# Substitutions in a minibinder against an AraC/XylS-type protein

The target was an HTH araC/xylS-type domain-containing protein from Emticicia aquatilis, possibly a single domain of it.

Target sequence: MRGCVHVIPEINDINVLPQAFRGTTYDYWHSIIEDYISVKMPYLNMNFNANEMASDLSISKQKLLTILKYVYRMDFVEFVNRHRVYYFLELSNDKTFSSLHVEYQALRVGFYNKSDFHYHFRKYMNSLPPLNISQD

Starting minibinder, 74 residues: MTKEEKRDKKYEKRNKKLEKLIEKYKKKGLSGEEAELFLGEAAMNAEEEIDKDMDEKMEEELEKAEEKLDKMLQ

Co-folded model of the target and the binder:
């Protein structure tokens, strides 16, 4: 049997969308944003901001914020920092990354500093399933 | 006032209108998620280029969403 599902899939949990909304603007923007995130990984840049994301997608900032609110159910700050935390978790099994001091780990995944990382990590780890995570 | 600041004010006004509509249909018996899905679709479909045109487009999309929600209440 495949492994258990996991990780809180809130960023990518389009599968709970009712059938009446399949093939509509929800799927369209989810697909576009997922492709954008996976290809560019813009959250790794600590200066990434909503104006930049909107410009990259050729939409207004207000349209972007509306899309994030209804497709992802979060604001821009939460959207970006959840991606940074999830990427940190993905890297935490890599021996080269795990050997870095926490300050460099934080910078590598896009956090401004160690305090920024710990704040968001604590905030979002309370909403994740148990994971094998190395800290400090 | 900058173009971005004007858009921000219009965005806030529309969010308040959306919240009121969501609450209206929740009180009529729809789940909050159902109301949010139809009204969210309308909000995302609205065009945002020119202030006047954007307001008119938003009203059109909200009317479409309300029609669907009203049919669900029948």
């Amino acid at each position: 049997m495949r492994g258990c599902v996991h990780v809180i899939p809130e960023i990518n949990d389009i599968n709970v969308l009712p059938q009446a909304f399949r093939g509509t603007t929800y799927d369209y923007w989810h697909s576009i944003i997922e492709d954008y995130i996976s290809v560019k990984m813009p959250y790794l840049n600590m200066n990434f901001n909503a104006n930049e994301m909107a410009s990259d997608l050729s939409i207004s900032k207000q349209k972007l914020l509306t899309i994030l609110k209804y497709v992802y159910r979060m604001d821009f700050v939460e959207f970006v920092n959840r991606h940074r935390v999830y990427y940190f978790l993905e890297l935490s099994n890599d021996k080269t990354f795990s050997s870095l001091h926490v300050e460099y780990q934080a910078l590598r995944v896009g956090f401004y500093n160690k305090s920024d990382f710990h704040y968001h990590f604590r905030k979002y780890m309370n909403s994740l399933p148990p994971l094998n995570i190395s800290q400090d | 006032m900058t173009k971005e600041e004007k858009r921000d004010k219009k965005y806030e006004k529309r969010n308040k209108k959306l919240e009121k509509l969501i609450e209206k249909y929740k009180k009529k018996g729809l789940s909050g998620e159902e109301a949010e899905l139809f009204l969210g679709e309308a909000a995302m479909n609205a065009e945002e280029e020119i202030d006047k045109d954007m307001d008119e487009k938003m009203e059109e999309e909200l009317e479409k969403a309300e029609e669907k929600l009203d049919k669900m209440l029948q």

The site centered on two target segments, Pro18 to Tyr26 and Ser60 to Arg73. The binder's first helix met target Lys61, Gln62 and Leu65. Its second helix laid Leu37, Phe38 and Glu41 against target Phe21, set Met44 between the two segments, and paired Glu33 and Glu36 with target Arg73. All structures were modeled, so every effect on binding is a prediction, not a measurement.

## 1. Positions 7 and 40

The first candidate had glutamine in place of Arg7, which rested on target Gln62, and alanine in place of Gly40, which grazed target Tyr26 and Tyr70. Predicted affinity fell, and the starting design was kept. No reliable pose emerged. An added methyl group may have crowded the tyrosines, but the two effects could not be separated.

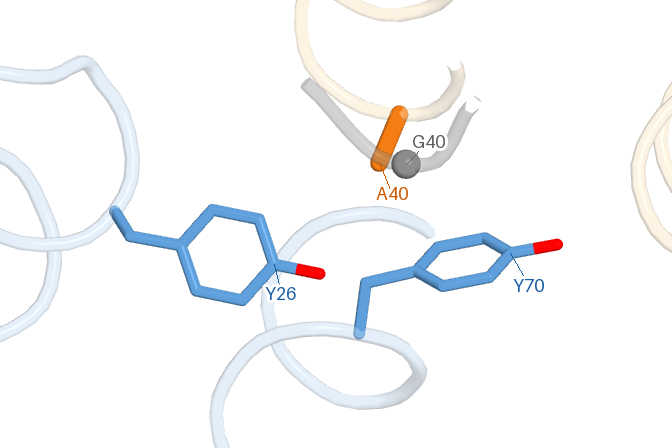
Alanine in place of Gly40 near target Tyr26 and Tyr70, with the old residue gray, the new one orange and target residues blue. Only one of the repeated predictions is pictured each time, with dashes for its possible hydrogen bonds; the text counts only contacts that most of the models share.

## 2. Position 41

Methionine went in place of Glu41, which lay against target Phe21 and Thr25 and made a backbone hydrogen bond to target Tyr26. The substitution was predicted to be deleterious. The complex could not be modeled confidently, though the result suggested a preference for a polar group beside the threonine.

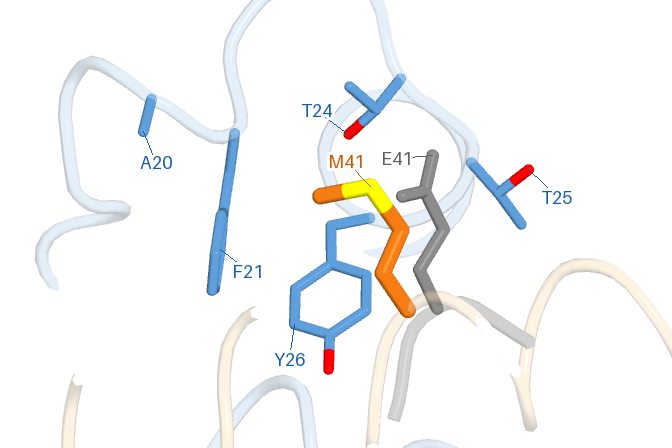
Methionine in place of Glu41, with target Phe21, Thr25 and Tyr26.

## 3. Position 15

This candidate had leucine in place of Asn15, a first-helix residue in marginal contact with target Lys69. It ranked higher and became the best design so far. Leucine made no persistent contact itself. Elsewhere, binder Tyr11 gained hydrogen bonds to target Thr66 and binder Ile22 reached target Tyr70, while binder Leu37 left target Tyr26. Leucine favors helices more than asparagine does and may have steadied this one.

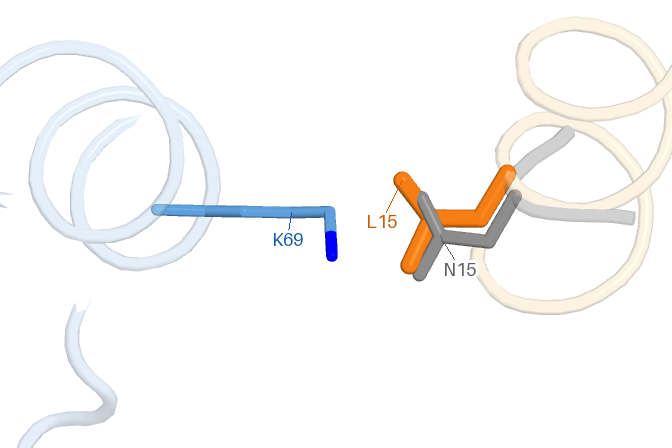
Leucine in place of Asn15, beside target Lys69.

## 4. Position 18

One turn along, valine was put in place of Leu18, which leaned on target Tyr70. Predicted affinity rose, and valine was carried forward. It only brushed the ring, but binder Ala43 now met that tyrosine and binder Glu19 met target Lys69. The smaller side chain perhaps let its neighbors settle closer, although binder Asp8 lost a salt bridge to target Lys61.

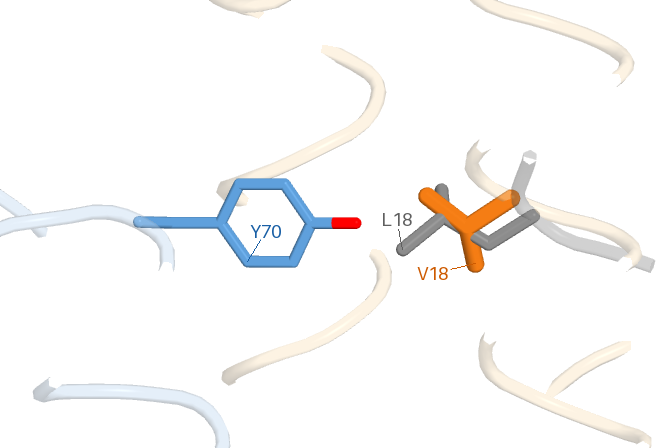
Valine in place of Leu18, beside target Tyr70.

## 5. Positions 36, 41 and 49

The second helix received asparagine in place of Glu36, tyrosine in place of Glu41 and lysine in place of Glu49. Glu36 had a salt bridge to target Arg73 and a backbone hydrogen bond to target Tyr26, Glu41 hydrogen-bonded to target Thr25, and Glu49 skimmed target Ile59 and Ser60. The predicted effect was strongly negative, with no dependable pose. Removing two engaged carboxylates was a plausible cause.

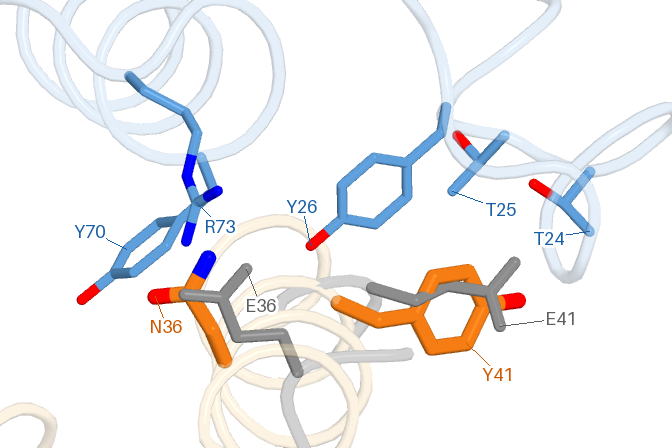
Tyrosine in place of Glu41 and asparagine in place of Glu36, with target Thr25, Tyr26 and Arg73.

## 6. Position 47

Threonine was tried in place of Glu47, which lay along target Gln62 and Lys63, with a backbone hydrogen bond to the latter. The candidate ranked far below the best design so far. Threonine kept only the packing against the lysine. Its short, branched, neutral side chain probably lacked the reach to cover both target residues.

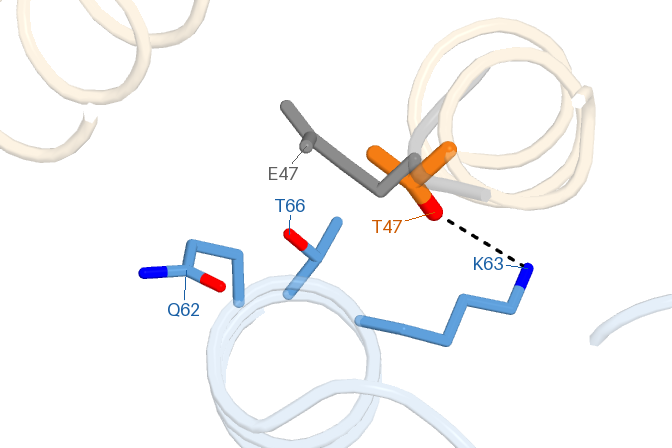
Threonine in place of Glu47, with target Gln62, Lys63 and Thr66.

## 7. Positions 36, 41 and 49

This candidate carried tryptophan in place of Glu36 and leucine in place of both Glu41 and Glu49. The first two glutamates had engaged target Arg73 and Thr25, respectively, while the third hardly reached the target. It was expected to be a much weaker binder and could not be placed with confidence. As in candidate 5, lost polar pairings may have been responsible.

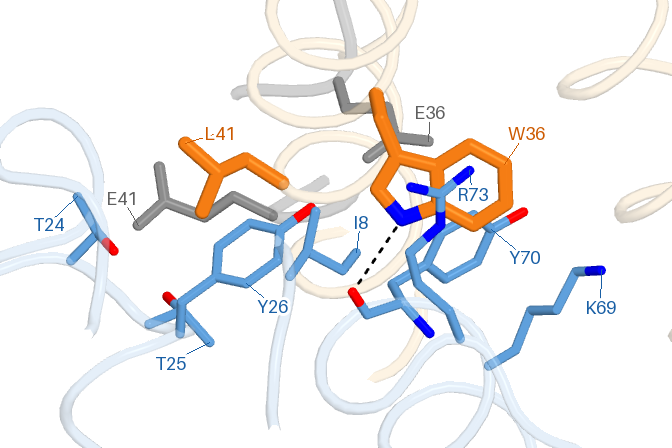
Tryptophan in place of Glu36 and leucine in place of Glu41, with target Thr25, Tyr26, Tyr70 and Arg73.

## 8. Positions 44, 48 and 58

Isoleucine went in place of Met44, aspartate in place of Glu48 and alanine in place of Met58. Met44 had sat among target Thr25, Tyr26, Thr66, Ile67 and Val71. Glu48 had grazed target Ser60, and Met58, on the third helix, had no lasting contact. The combination was predicted to be beneficial, and all three were retained.

In a shifted pose, Ile44 touched target Thr25, Tyr26 and Ile67, and Asp48 formed a salt bridge with target Lys63. Binder Tyr11 lost its hydrogen bonds to the target. The new charge pair or the compact hydrophobic side chain could have helped, but neither was tested alone.

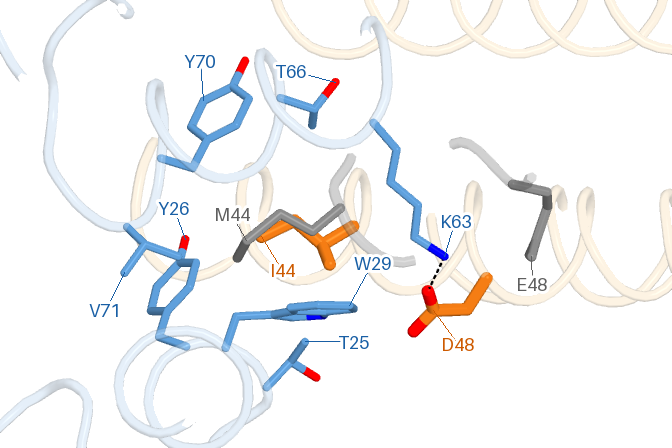
Isoleucine in place of Met44 and aspartate in place of Glu48, with target Thr25, Tyr26, Lys63 and Thr66.

## 9. Position 41

Tyrosine in place of Glu41 was next tried alone. The glutamate had contacted target Thr24 through Tyr26, hydrogen-bonding to both the side chain and backbone of target Thr25. Predicted affinity fell steeply, and no trustworthy pose was found. Together with the methionine result, this suggested that the spot suited a carboxylate, which accepts hydrogen bonds at both oxygens.

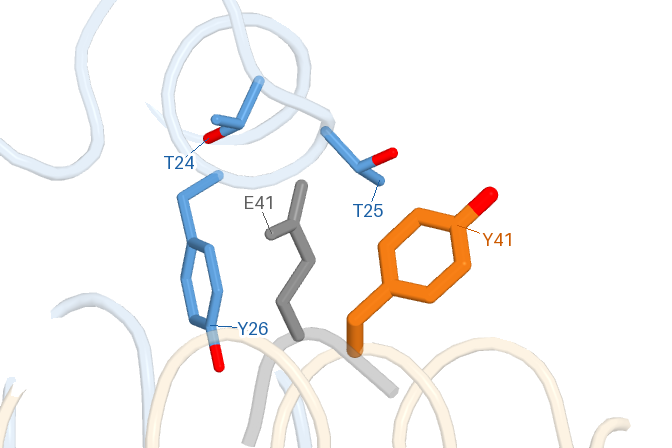
Tyrosine in place of Glu41, with target Thr24, Thr25 and Tyr26.

## 10. Position 7

Leucine was put in place of Arg7, which by then only brushed target Ser60. The candidate ranked much lower. Leucine found no stable partner, and so small a change in contacts did not explain the drop.

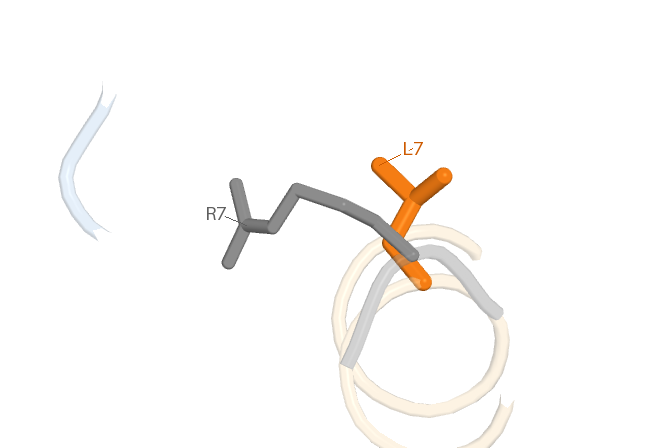
Leucine in place of Arg7, with the old binder laid onto the new pose and no target residue near enough to draw.

## 11. Positions 11 and 36

Valine in place of Tyr11 was paired with lysine in place of Glu36. The tyrosine had rested on target Gln62 and Lys63, and the glutamate had paired with target Arg73. Together they were predicted to be strongly deleterious. Val11 reached only the glutamine, while Lys36 brought a positive charge close to the arginine. Repulsion and lost aromatic surface could both have contributed.

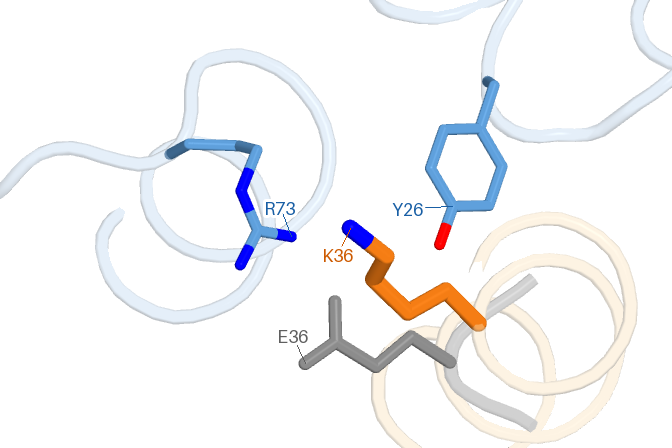
Lysine in place of Glu36, with target Tyr26 and Arg73.

## 12. Positions 37 and 38

This candidate had alanine in place of Leu37, which contacted target Phe21 and Tyr26, and isoleucine in place of Phe38, which no longer had a steady partner. It was expected to be a stronger binder and became the best design so far.

The pose moved, with Ala37 against target Leu17 and Phe21 and Ile38 making no consistent contact. Binder Glu4 and Asp8 gained salt bridges to target Lys61, and binder Arg7 met target Gln62, while binder Glu41 gave up some contacts. A smaller residue at 37 may have allowed this reseating, although its share was not isolated.

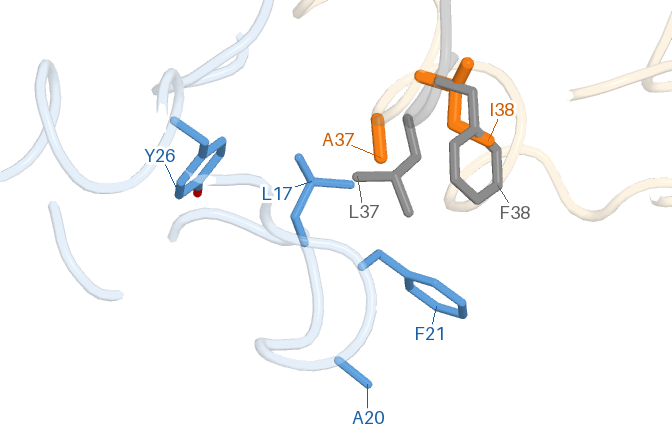
Alanine in place of Leu37 and isoleucine in place of Phe38, with target Leu17, Ala20, Phe21 and Tyr26.

## 13. Positions 37, 40 and 44

Valine went in place of Ala37, tryptophan in place of Gly40 and aspartate in place of Ile44. Ala37 had touched target Leu17 and Phe21, Gly40 had skimmed target Tyr70, and Ile44 had nestled against target Thr25, Thr66 and Ile67. The predicted effect was large and negative, and the pose was uncertain. Crowding and burial of a charge were both possible causes.

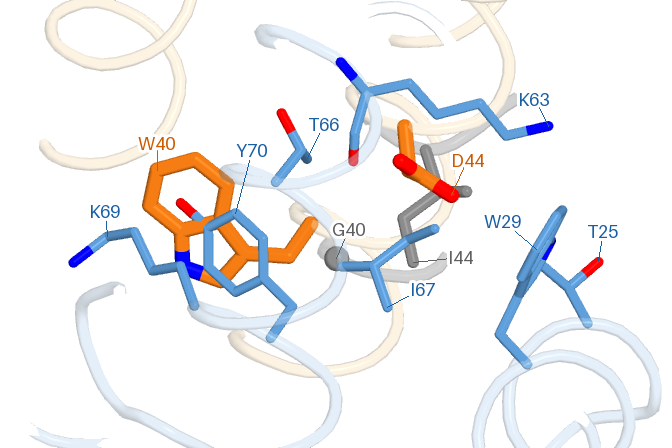
Aspartate in place of Ile44 and tryptophan in place of Gly40, laid onto the earlier design's pose, with target Thr25, Thr66, Ile67 and Tyr70.

## 14. Positions 19, 24 and 48

The substitutions were aspartate in place of Glu19, glutamate in place of Lys24 and tyrosine in place of Asp48. Glu19 had a salt bridge to target Lys69 and a hydrogen bond to target Tyr70, Lys24 had no regular contact, and Asp48 paired with target Lys63. Predicted affinity fell sharply.

Asp19 kept both polar links but lost packing on the lysine. Tyr48 still touched target Lys63, without a salt bridge, and the bridges to target Lys61 also disappeared. Reduced charge pairing was a likely contributor.

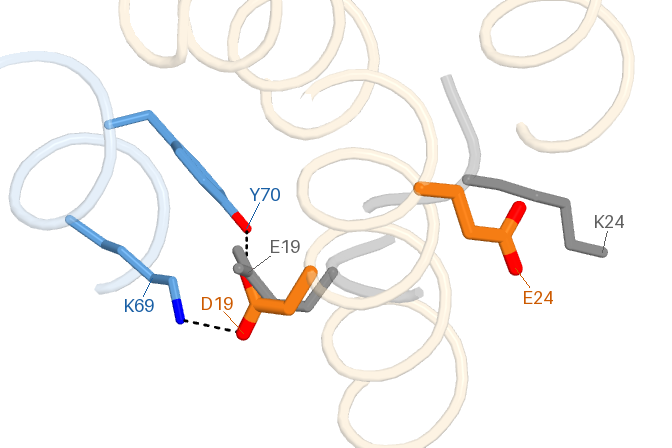
Aspartate in place of Glu19 and glutamate in place of Lys24, with target Lys69 and Tyr70.

## 15. Positions 36 and 51

Leucine in place of Glu36, the partner of target Arg73, came with glutamate in place of Asp51, which hydrogen-bonded to target Ser60. The candidate ranked lower. Leu36 lay against target Phe21, Tyr70 and Arg73, and Glu51 engaged the serine more extensively. The added contacts perhaps failed to repay the lost salt bridge, though either substitution could have carried the cost.

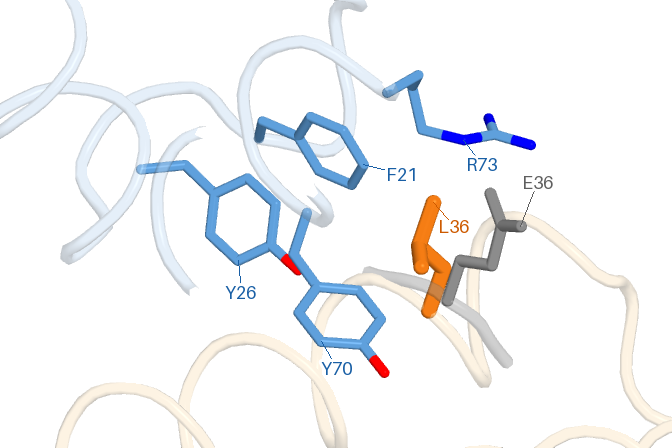
Leucine in place of Glu36, with target Phe21, Tyr26, Tyr70 and Arg73.

## 16. Positions 15 and 44

Methionine was put in place of Leu15, by then resting on target Lys69 and Tyr70, and serine in place of Ile44, which sat against target Thr25, Thr66 and Ile67. A much weaker binder was expected. Met15 preserved leucine's contacts, whereas Ser44 traded isoleucine's for contact with target Tyr26 and hydrogen bonds to target Lys63. That pointed tentatively to lost hydrophobic bulk at 44.

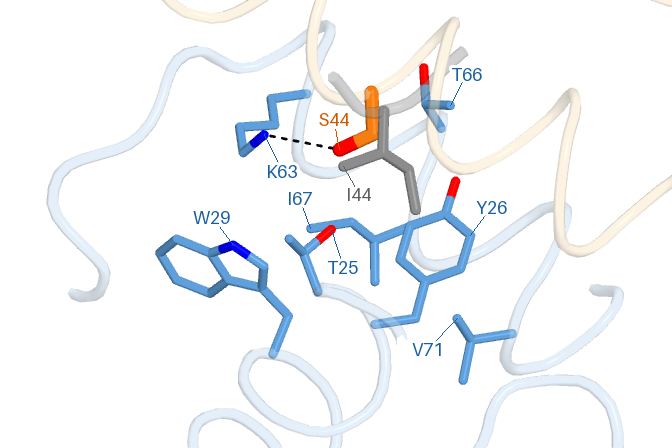
Serine in place of Ile44, with target Thr25, Tyr26, Lys63, Thr66 and Ile67.

## 17. Position 11

Phenylalanine went in place of Tyr11, which lay on target Gln62 and Leu65 and hydrogen-bonded to the side chain and backbone of target Thr66. Removing the hydroxyl was predicted to be highly deleterious. The ring kept its packing, but those hydrogen bonds vanished, as did the salt bridges to target Lys61. The hydroxyl probably helped to position the first helix.

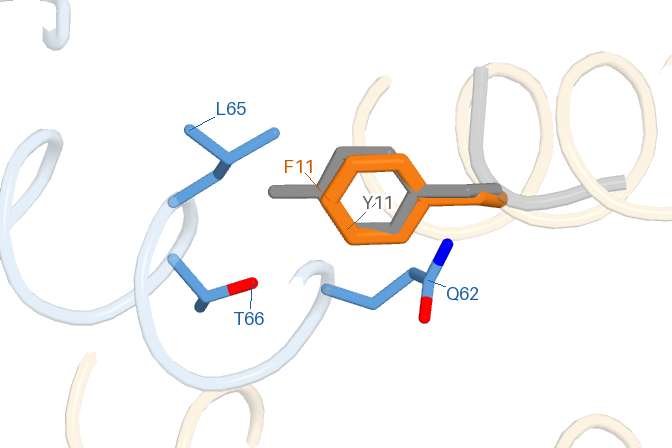
Phenylalanine in place of Tyr11, with target Gln62, Leu65 and Thr66.

## 18. Position 47

Aspartate was tried in place of Glu47, which spanned target Gln62 and Lys63. This candidate ranked far lower. Like threonine earlier, aspartate touched only the lysine, and binder Asp51 also lost its hydrogen bond to target Ser60. Since the charge was unchanged, side-chain length appeared to matter.

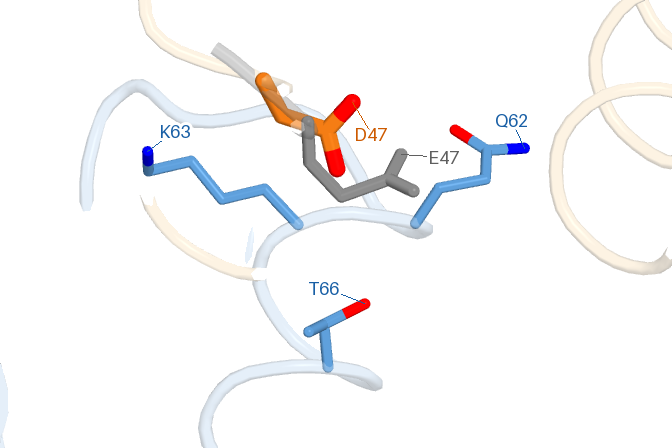
Aspartate in place of Glu47, with target Gln62, Lys63 and Thr66.

## 19. Positions 14, 15 and 43

This candidate combined glutamine in place of Arg14, aspartate in place of Leu15 and serine in place of Ala43. Arg14 had grazed target Gln62, Leu15 had covered target Lys69 and Tyr70, and Ala43 had touched the same tyrosine. Predicted affinity fell by a wide margin.

Gln14 had no steady contact, Asp15 formed a salt bridge with target Lys69, and Ser43 only skimmed target Thr66 and Tyr70. Loss of nonpolar cover around the tyrosine may have outweighed the new charge pair.

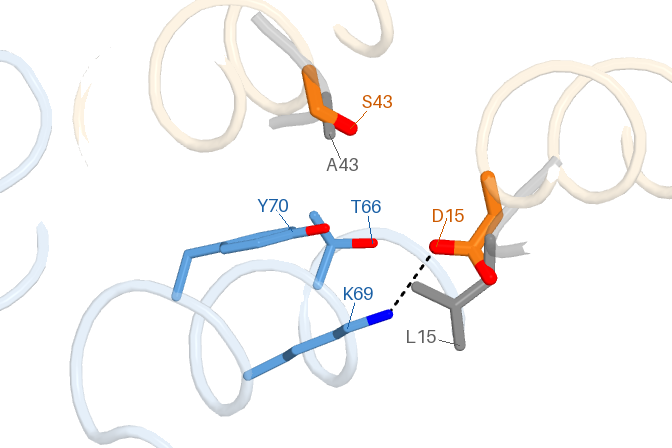
Aspartate in place of Leu15 and serine in place of Ala43, with target Thr66, Lys69 and Tyr70.

## The best design

Candidate 12 was the best overall, ranking far above the start with a confidently modeled interface. It carried leucine in place of Asn15, valine in place of Leu18, alanine in place of Leu37 and Met58, isoleucine in place of Phe38 and Met44, and aspartate in place of Glu48.

Final sequence: MTKEEKRDKKYEKRLKKVEKLIEKYKKKGLSGEEAEAILGEAAINAEDEIDKDMDEKAEEELEKAEEKLDKMLQ

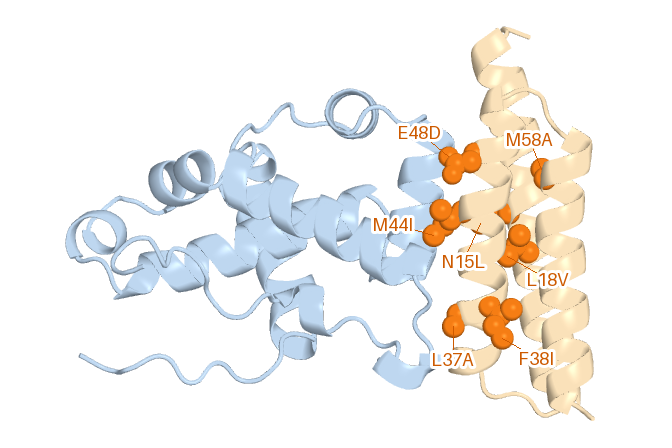
The final complex, with the target pale blue, the binder pale orange and side chains that differ from the start as orange spheres.

## What the predictions favored

Single substitutions gave the clearest support to three polar binder residues: Tyr11, with its hydroxyl on target Thr66; Glu41, hydrogen-bonded to target Thr25; and Glu47, long enough to span target Gln62 and Lys63. They also favored leucine at 15 and valine at 18, both of which ended up against target Tyr70, and arginine over leucine at 7, for unclear reasons.

Combined substitutions suggested, less firmly, a hydrophobic residue at 44 against target Ile67, small residues at 37 and 40, and acidic residues at 36 and 48 facing target Arg73 and Lys63. Binder Glu4 and Asp8 at target Lys61, and binder Glu19 at target Lys69, extended that charge pairing.

The predictions argued against removing the hydroxyl at 11, shortening 47, putting hydrophobic or aromatic side chains at 41, making 15 or 44 polar, and placing a positive charge beside target Arg73.